The starting design is a nanobody that lies against its target, ribonuclease Z from Bacillota, using both its CDR loops and one face of its framework. All structures and binding changes here are computed predictions, unconfirmed by measurement.

Target sequence: MIIAACVDDAMGMAFNHRRQSRDVLLIRRLLQRAAGRTVWIHPDSAVLFEAQEAGSVRAAEDFLQQAGSGDICFVETAAFASWADEIEEIWLYRWNRAYPGDVFFPISLTQGWKLAEKTDFSGNSHACITEEIYKK

Starting nanobody: QVQLQESGGGLVQPGGSLRLSCAASGSISSPYYSGWYRQVPGKERELVATILDNGNTVFADSARGRFTISRGNAKNTVYLQMNNLKPEDTAVYYCWSFEPGTSLTATWGQGTQVTVSS

Numbering runs sequentially along each chain, not by an antibody scheme. From CDR3, the binder's W96, F98, P100 and L104 cover the target's largely nonpolar stretch from V103 to P106. In CDR2, T50 and L52 rest on target A10, while D53 hydrogen-bonds to target S108. Y33 of CDR1 meets target M11, and framework Y37 meets target P100 and G101. Each step mutates the binder and is compared with the reference, the best design so far.

Does G101I strengthen or weaken the complex with the target?

Prediction: It weakens it, and the starting design stays the reference. This CDR3 glycine only grazes target A81 and P106. With isoleucine there is no reliable pose to inspect, but a branched side chain may crowd the loop or restrict a backbone that needs glycine's freedom.

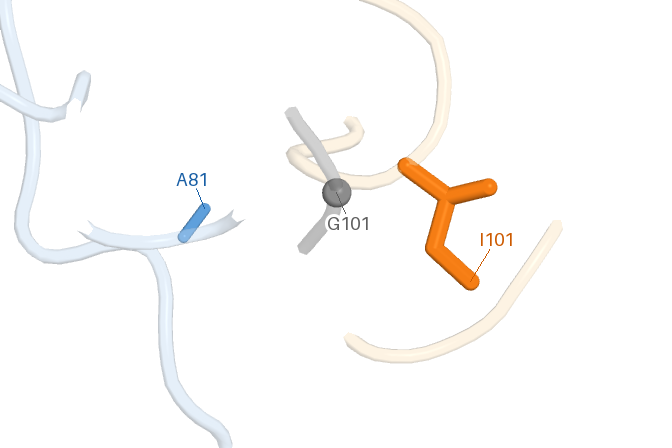
G101I near target A81, with the old residue in gray, the new one in orange and the target in blue. Only one of the repeated predictions is pictured each time, with dashes for its possible hydrogen bonds; a bond that most other predictions lack is treated as absent in the text.

What's the likely effect of T50M, F98W and L104F together?

Prediction: Likely a large loss in binding, so none is kept. In the reference, T50 touches target A10, F98 covers target F104 to P106, and L104 lies against target T77 to A79. All three side chains grow and the binder can no longer be placed confidently, which suggests crowding without showing where.

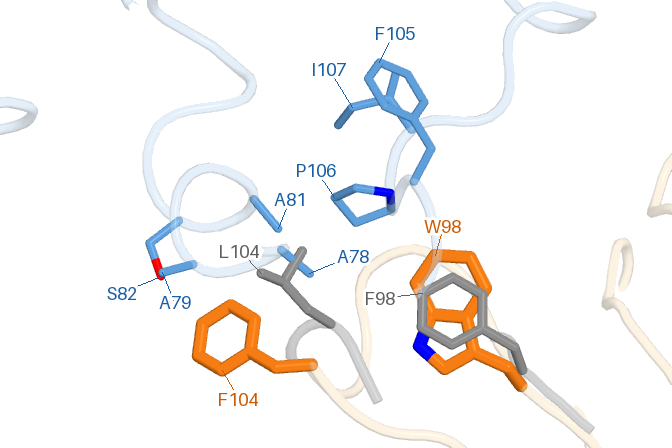
L104F and F98W, with target A78, A79, F105 and P106.

Could P31Y, Y33E and T105V boost the binder's affinity for the target?

Prediction: No, they likely reduce it sharply and are dropped. Beforehand, P31 rests on target Q111, Y33 rests on target M11, and T105 brushes target D102 and V103. The variant's pose is uncertain. Putting a charge where a ring covered methionine is one plausible cost.

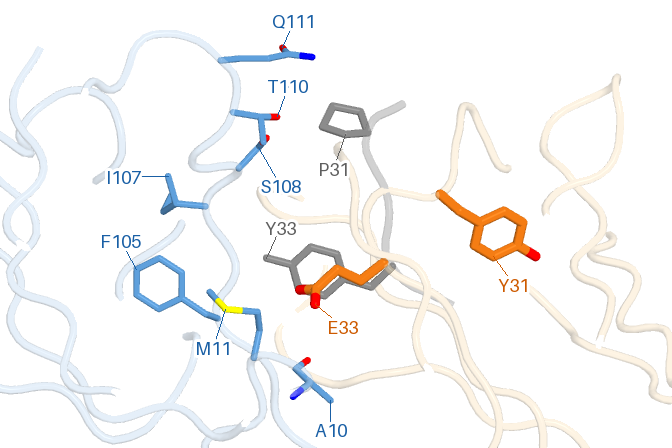
Y33E and P31Y, with target M11, F105 and Q111.

Does D53W make the complex stronger or weaker?

Prediction: Much weaker, so D53 stays. The small CDR2 aspartate accepts a hydrogen bond from target S108. Tryptophan yields no dependable pose, perhaps because its ring is far bulkier and cannot accept that bond as a carboxylate does.

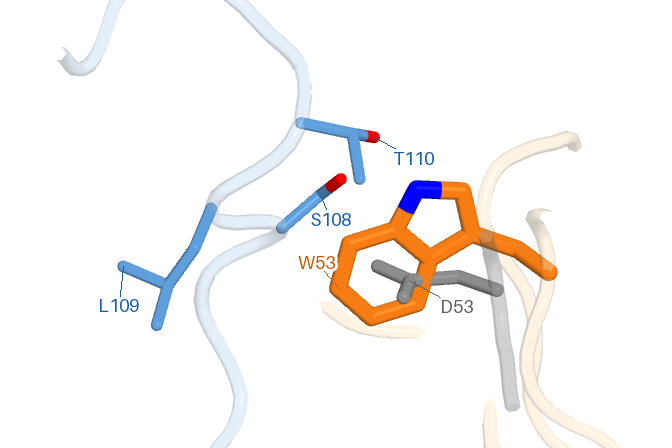
D53W laid onto the reference pose, beside target S108, L109 and T110.

What should we expect from L52S with S103A?

Prediction: Likely a large loss in binding, and the reference holds. L52 covers target A10, whereas S103 hardly reaches target P106. Losing leucine's nonpolar surface seems the likelier cause, though the mutations are not separated and no trustworthy pose emerges.

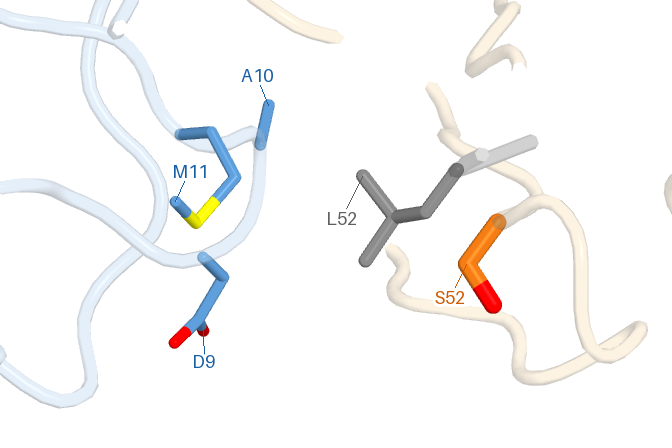
L52S beside target D9, A10 and M11.

Could F98L and P100L raise affinity?

Prediction: Yes, they likely raise it greatly, and this becomes the reference. L98 keeps target F104 but gives up the phenylalanine's contacts with F105 and P106. L100 touches target P106 and S108, as proline did. Elsewhere, binder Y33 gains a hydrogen bond to the backbone of target F105 and L52 reaches target M11, while some framework contacts fall away. Removing proline may let CDR3 settle more comfortably, but neither mutation can be credited alone.

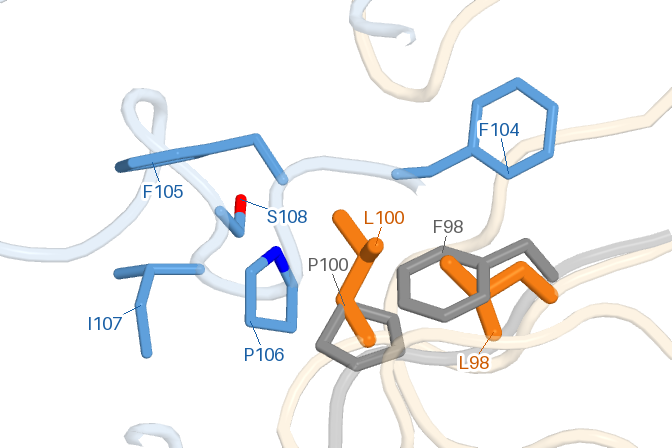
P100L and F98L along target F104 to S108.

Do Y33K, D53E and G101L tighten or loosen the complex?

Prediction: They loosen it greatly and are discarded. In the reference, Y33 touches target M11 and F104 and bonds to F105, D53 bonds to target S108, and G101 shares a backbone hydrogen bond with target P106. The variant has no convincing pose. Losing the ring, lengthening the acid or enlarging the glycine could each disturb these bonds.

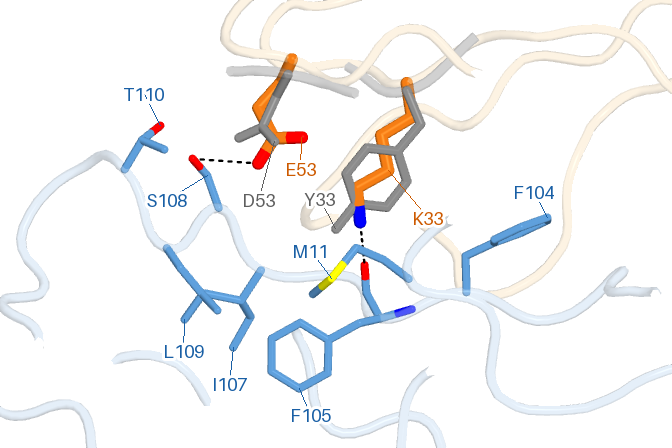
Y33K and D53E, with target M11, F104, F105 and S108.

What's the likely effect of P31Q and L100T?

Prediction: Likely a large loss in binding, so both are dropped. Q31 leaves target Q111 but forms hydrogen bonds with target S108 and T110, and T100 still touches target P106 and S108. The contacts alone do not explain the loss. Threonine may cover the target's proline less well than leucine, and surface hydrogen bonds often add little because water competes for them.

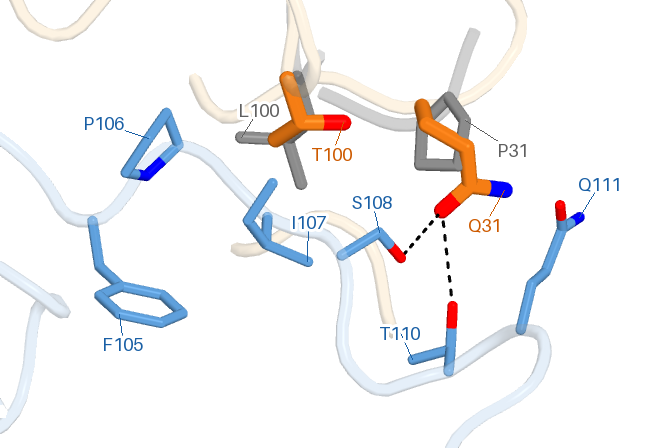
L100T and P31Q, with target P106, S108, T110 and Q111.

Could S103I improve the binder's hold on the target?

Prediction: No, it likely reduces binding, and serine stays. Either side chain at this CDR3 position only skims target P106, so the added hydrophobic bulk finds no new partner. Binder A106 gains a contact with target F104, leaving the decline without a clear explanation.

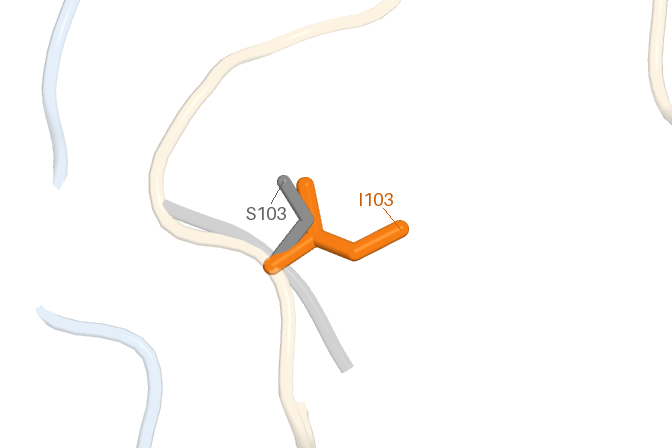
S103I, with no target residue close enough to be drawn.

Do T50E, L100V and G101L strengthen or weaken the complex?

Prediction: They weaken it severely and are not kept. In the reference, T50 meets target A10, L100 lies on target P106 and S108, and G101 bonds to the P106 backbone. With no reliable new pose, a charge beside alanine, a shorter side chain at 100 and the loss of glycine all remain suspects.

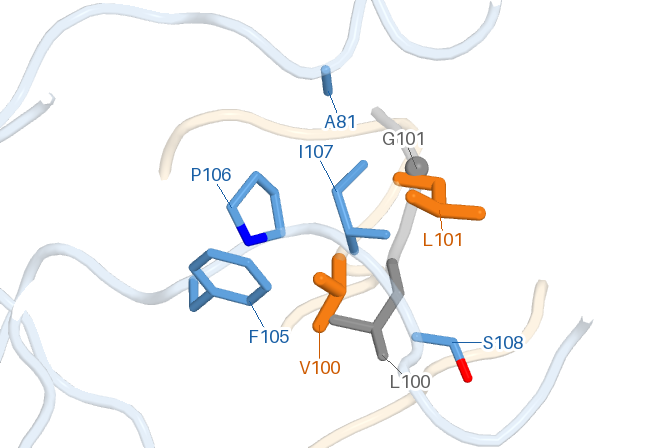
L100V and G101L laid onto the reference pose, near target A81, P106 and S108.

What is likely to follow from G101I with L104I?

Prediction: A large loss in binding, leaving the reference unchanged. Both positions keep their backbone hydrogen bonds, and I101 adds a contact with target I107. However, I104 misses target A78 and A79, which leucine reached. Since G101I alone was unfavorable earlier, it probably contributes here too.

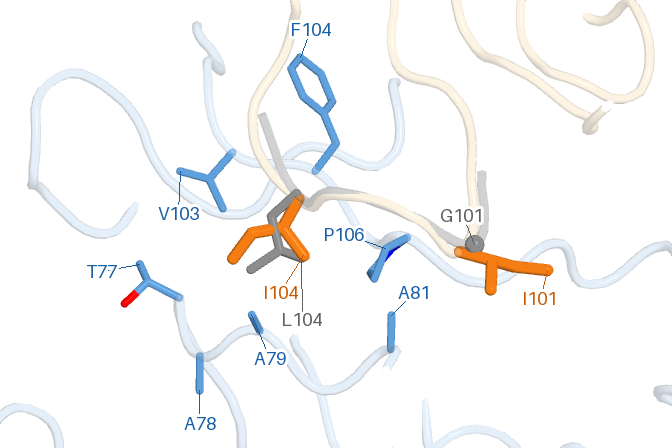
L104I and G101I, with target T77, A78, A79 and P106.

Could L52F boost affinity for the target?

Prediction: Yes, it likely boosts binding, and it joins the reference. Phenylalanine touches the same target residues, A10 and M11, and its broad ring may cover them more fully. Nearby contacts rearrange: binder Y37, E44 and L47 gain target F104, P100 and A10 respectively, while Y33 and Y37 lose their hydrogen bonds to the target backbone.

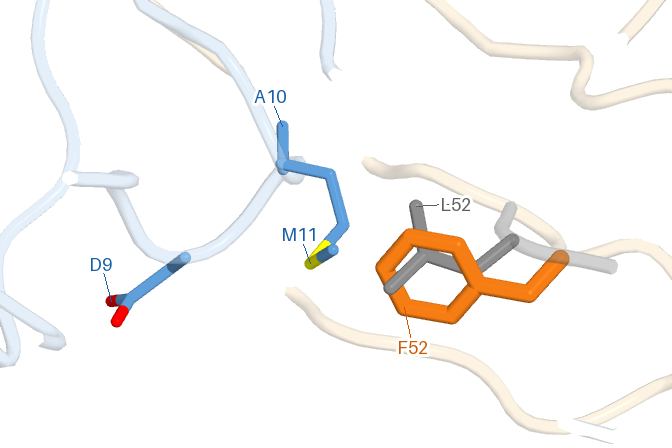
L52F beside target D9, A10 and M11.

Do N54D, L98F and L104E make the complex stronger or weaker?

Prediction: Stronger, and all three are carried forward. D54 touches target T110 as asparagine did. The restored F98 spans target V103, F104 and P106, where leucine met only F104, and binder Y33 regains its bond to target F105. E104, by contrast, gives up leucine's broad packing and backbone bond, merely brushing target A78 and V103. Better aromatic packing may outweigh that loss, but the glutamate's own effect cannot be separated out.

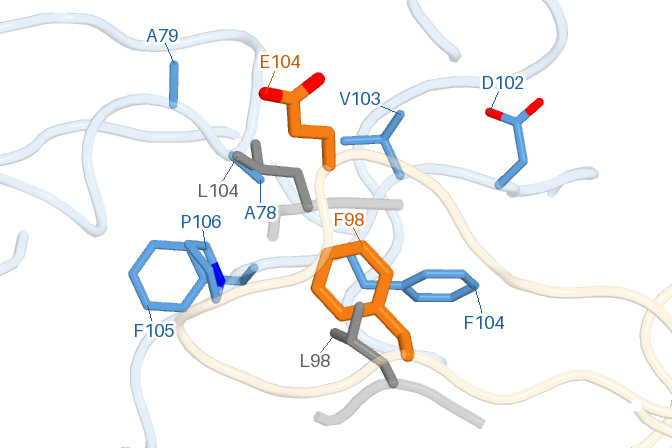
L104E and L98F, with target A78, V103, F104 and P106.

What's the likely effect of D53K and F98S?

Prediction: Likely a steep fall in binding, so neither is kept. Lysine reverses the charge of the residue bonding to target S108, and serine removes the ring covering target V103, F104 and P106. Either could explain why the variant cannot be placed with confidence.

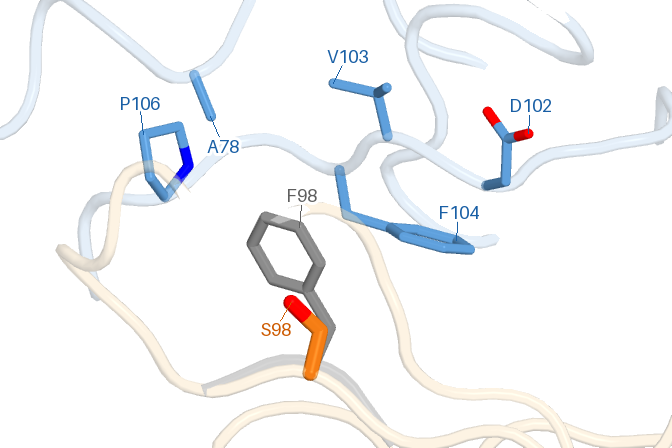
F98S laid onto the reference pose, near target V103, F104 and P106.

Could P31T, W96Y and L100E increase affinity?

Prediction: No, they likely reduce it greatly and are set aside. Position 31 loses its faint touch on target Q111, while Y96 keeps tryptophan's contact with target F104. E100 largely withdraws from target P106 and S108, and binder D53 loses its bond to S108. A carboxylate probably suits the nonpolar proline ring poorly, although the other mutations may contribute.

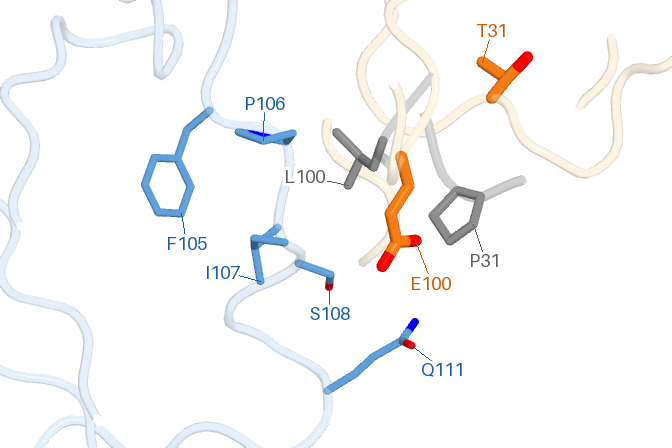
L100E and P31T, with target P106, S108 and Q111.

Do Y33V, D54Y and W96V strengthen or weaken the complex?

Prediction: They weaken it greatly, and the reference stands. Y54 still touches target T110, but V33 loses tyrosine's hold on target M11, F104 and F105, and V96 scarcely reaches F104. The binder shifts, shedding contacts with target A10, P100 and V103. Valine seems too short to stand in for these rings.

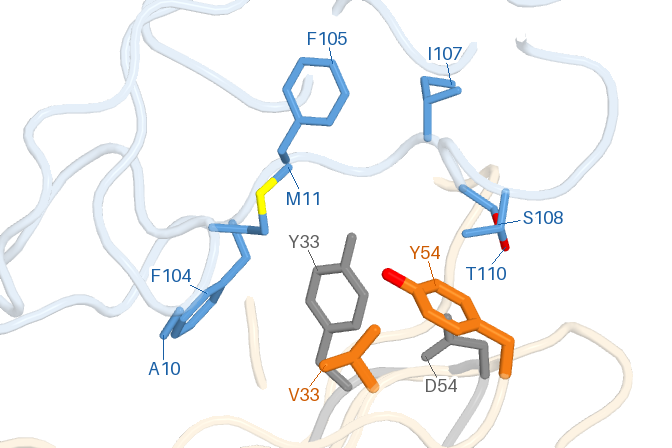
Y33V and D54Y, with target M11, F104, F105 and T110.

The best design overall carries L52F, N54D, P100L and L104E, with position 98 back at its original phenylalanine. It is predicted to bind far better than the start, and its interface is modelled with confidence.

Final nanobody: QVQLQESGGGLVQPGGSLRLSCAASGSISSPYYSGWYRQVPGKERELVATIFDDGNTVFADSARGRFTISRGNAKNTVYLQMNNLKPEDTAVYYCWSFELGTSETATWGQGTQVTVSS

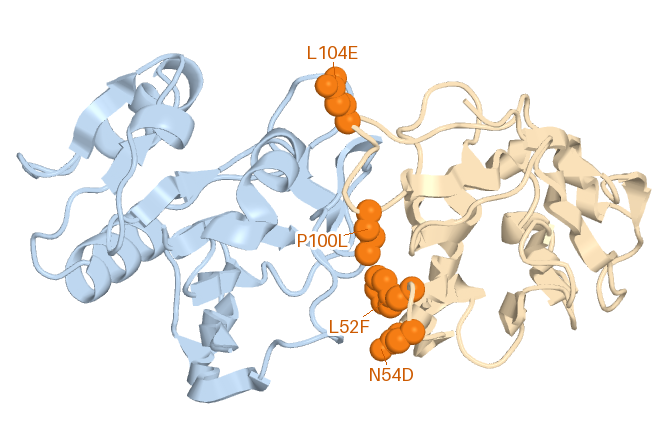
The whole final complex, with the target in pale blue, the binder in pale orange and the side chains that differ from the start as orange spheres.

The predictions favor a binder that covers two nonpolar patches on this target. Over target V103 to P106, they favor aromatic residues at binder positions 33 and 96, phenylalanine or leucine at 98, and leucine at 100, supported by framework Y37. Over target A10 and M11, they favor a large hydrophobic side chain at 52, where phenylalanine is the only gain traced to a single mutation, with threonine retained at 50. Hydrogen bonds border this packing: binder D53 to target S108, and binder Y33, G101 and A106 to the backbones of target F105, P106 and D102.

They disfavor bulk at binder positions 53, 101 and 103. On the less direct evidence of combined mutations, they also disfavor small or charged replacements at 33, serine at 52 or 98, and shorter or polar residues at 100. Position 104 can carry glutamate, at least alongside F98 and D54, so a residue with many contacts is not always indispensable, just as a new contact does not always improve predicted binding.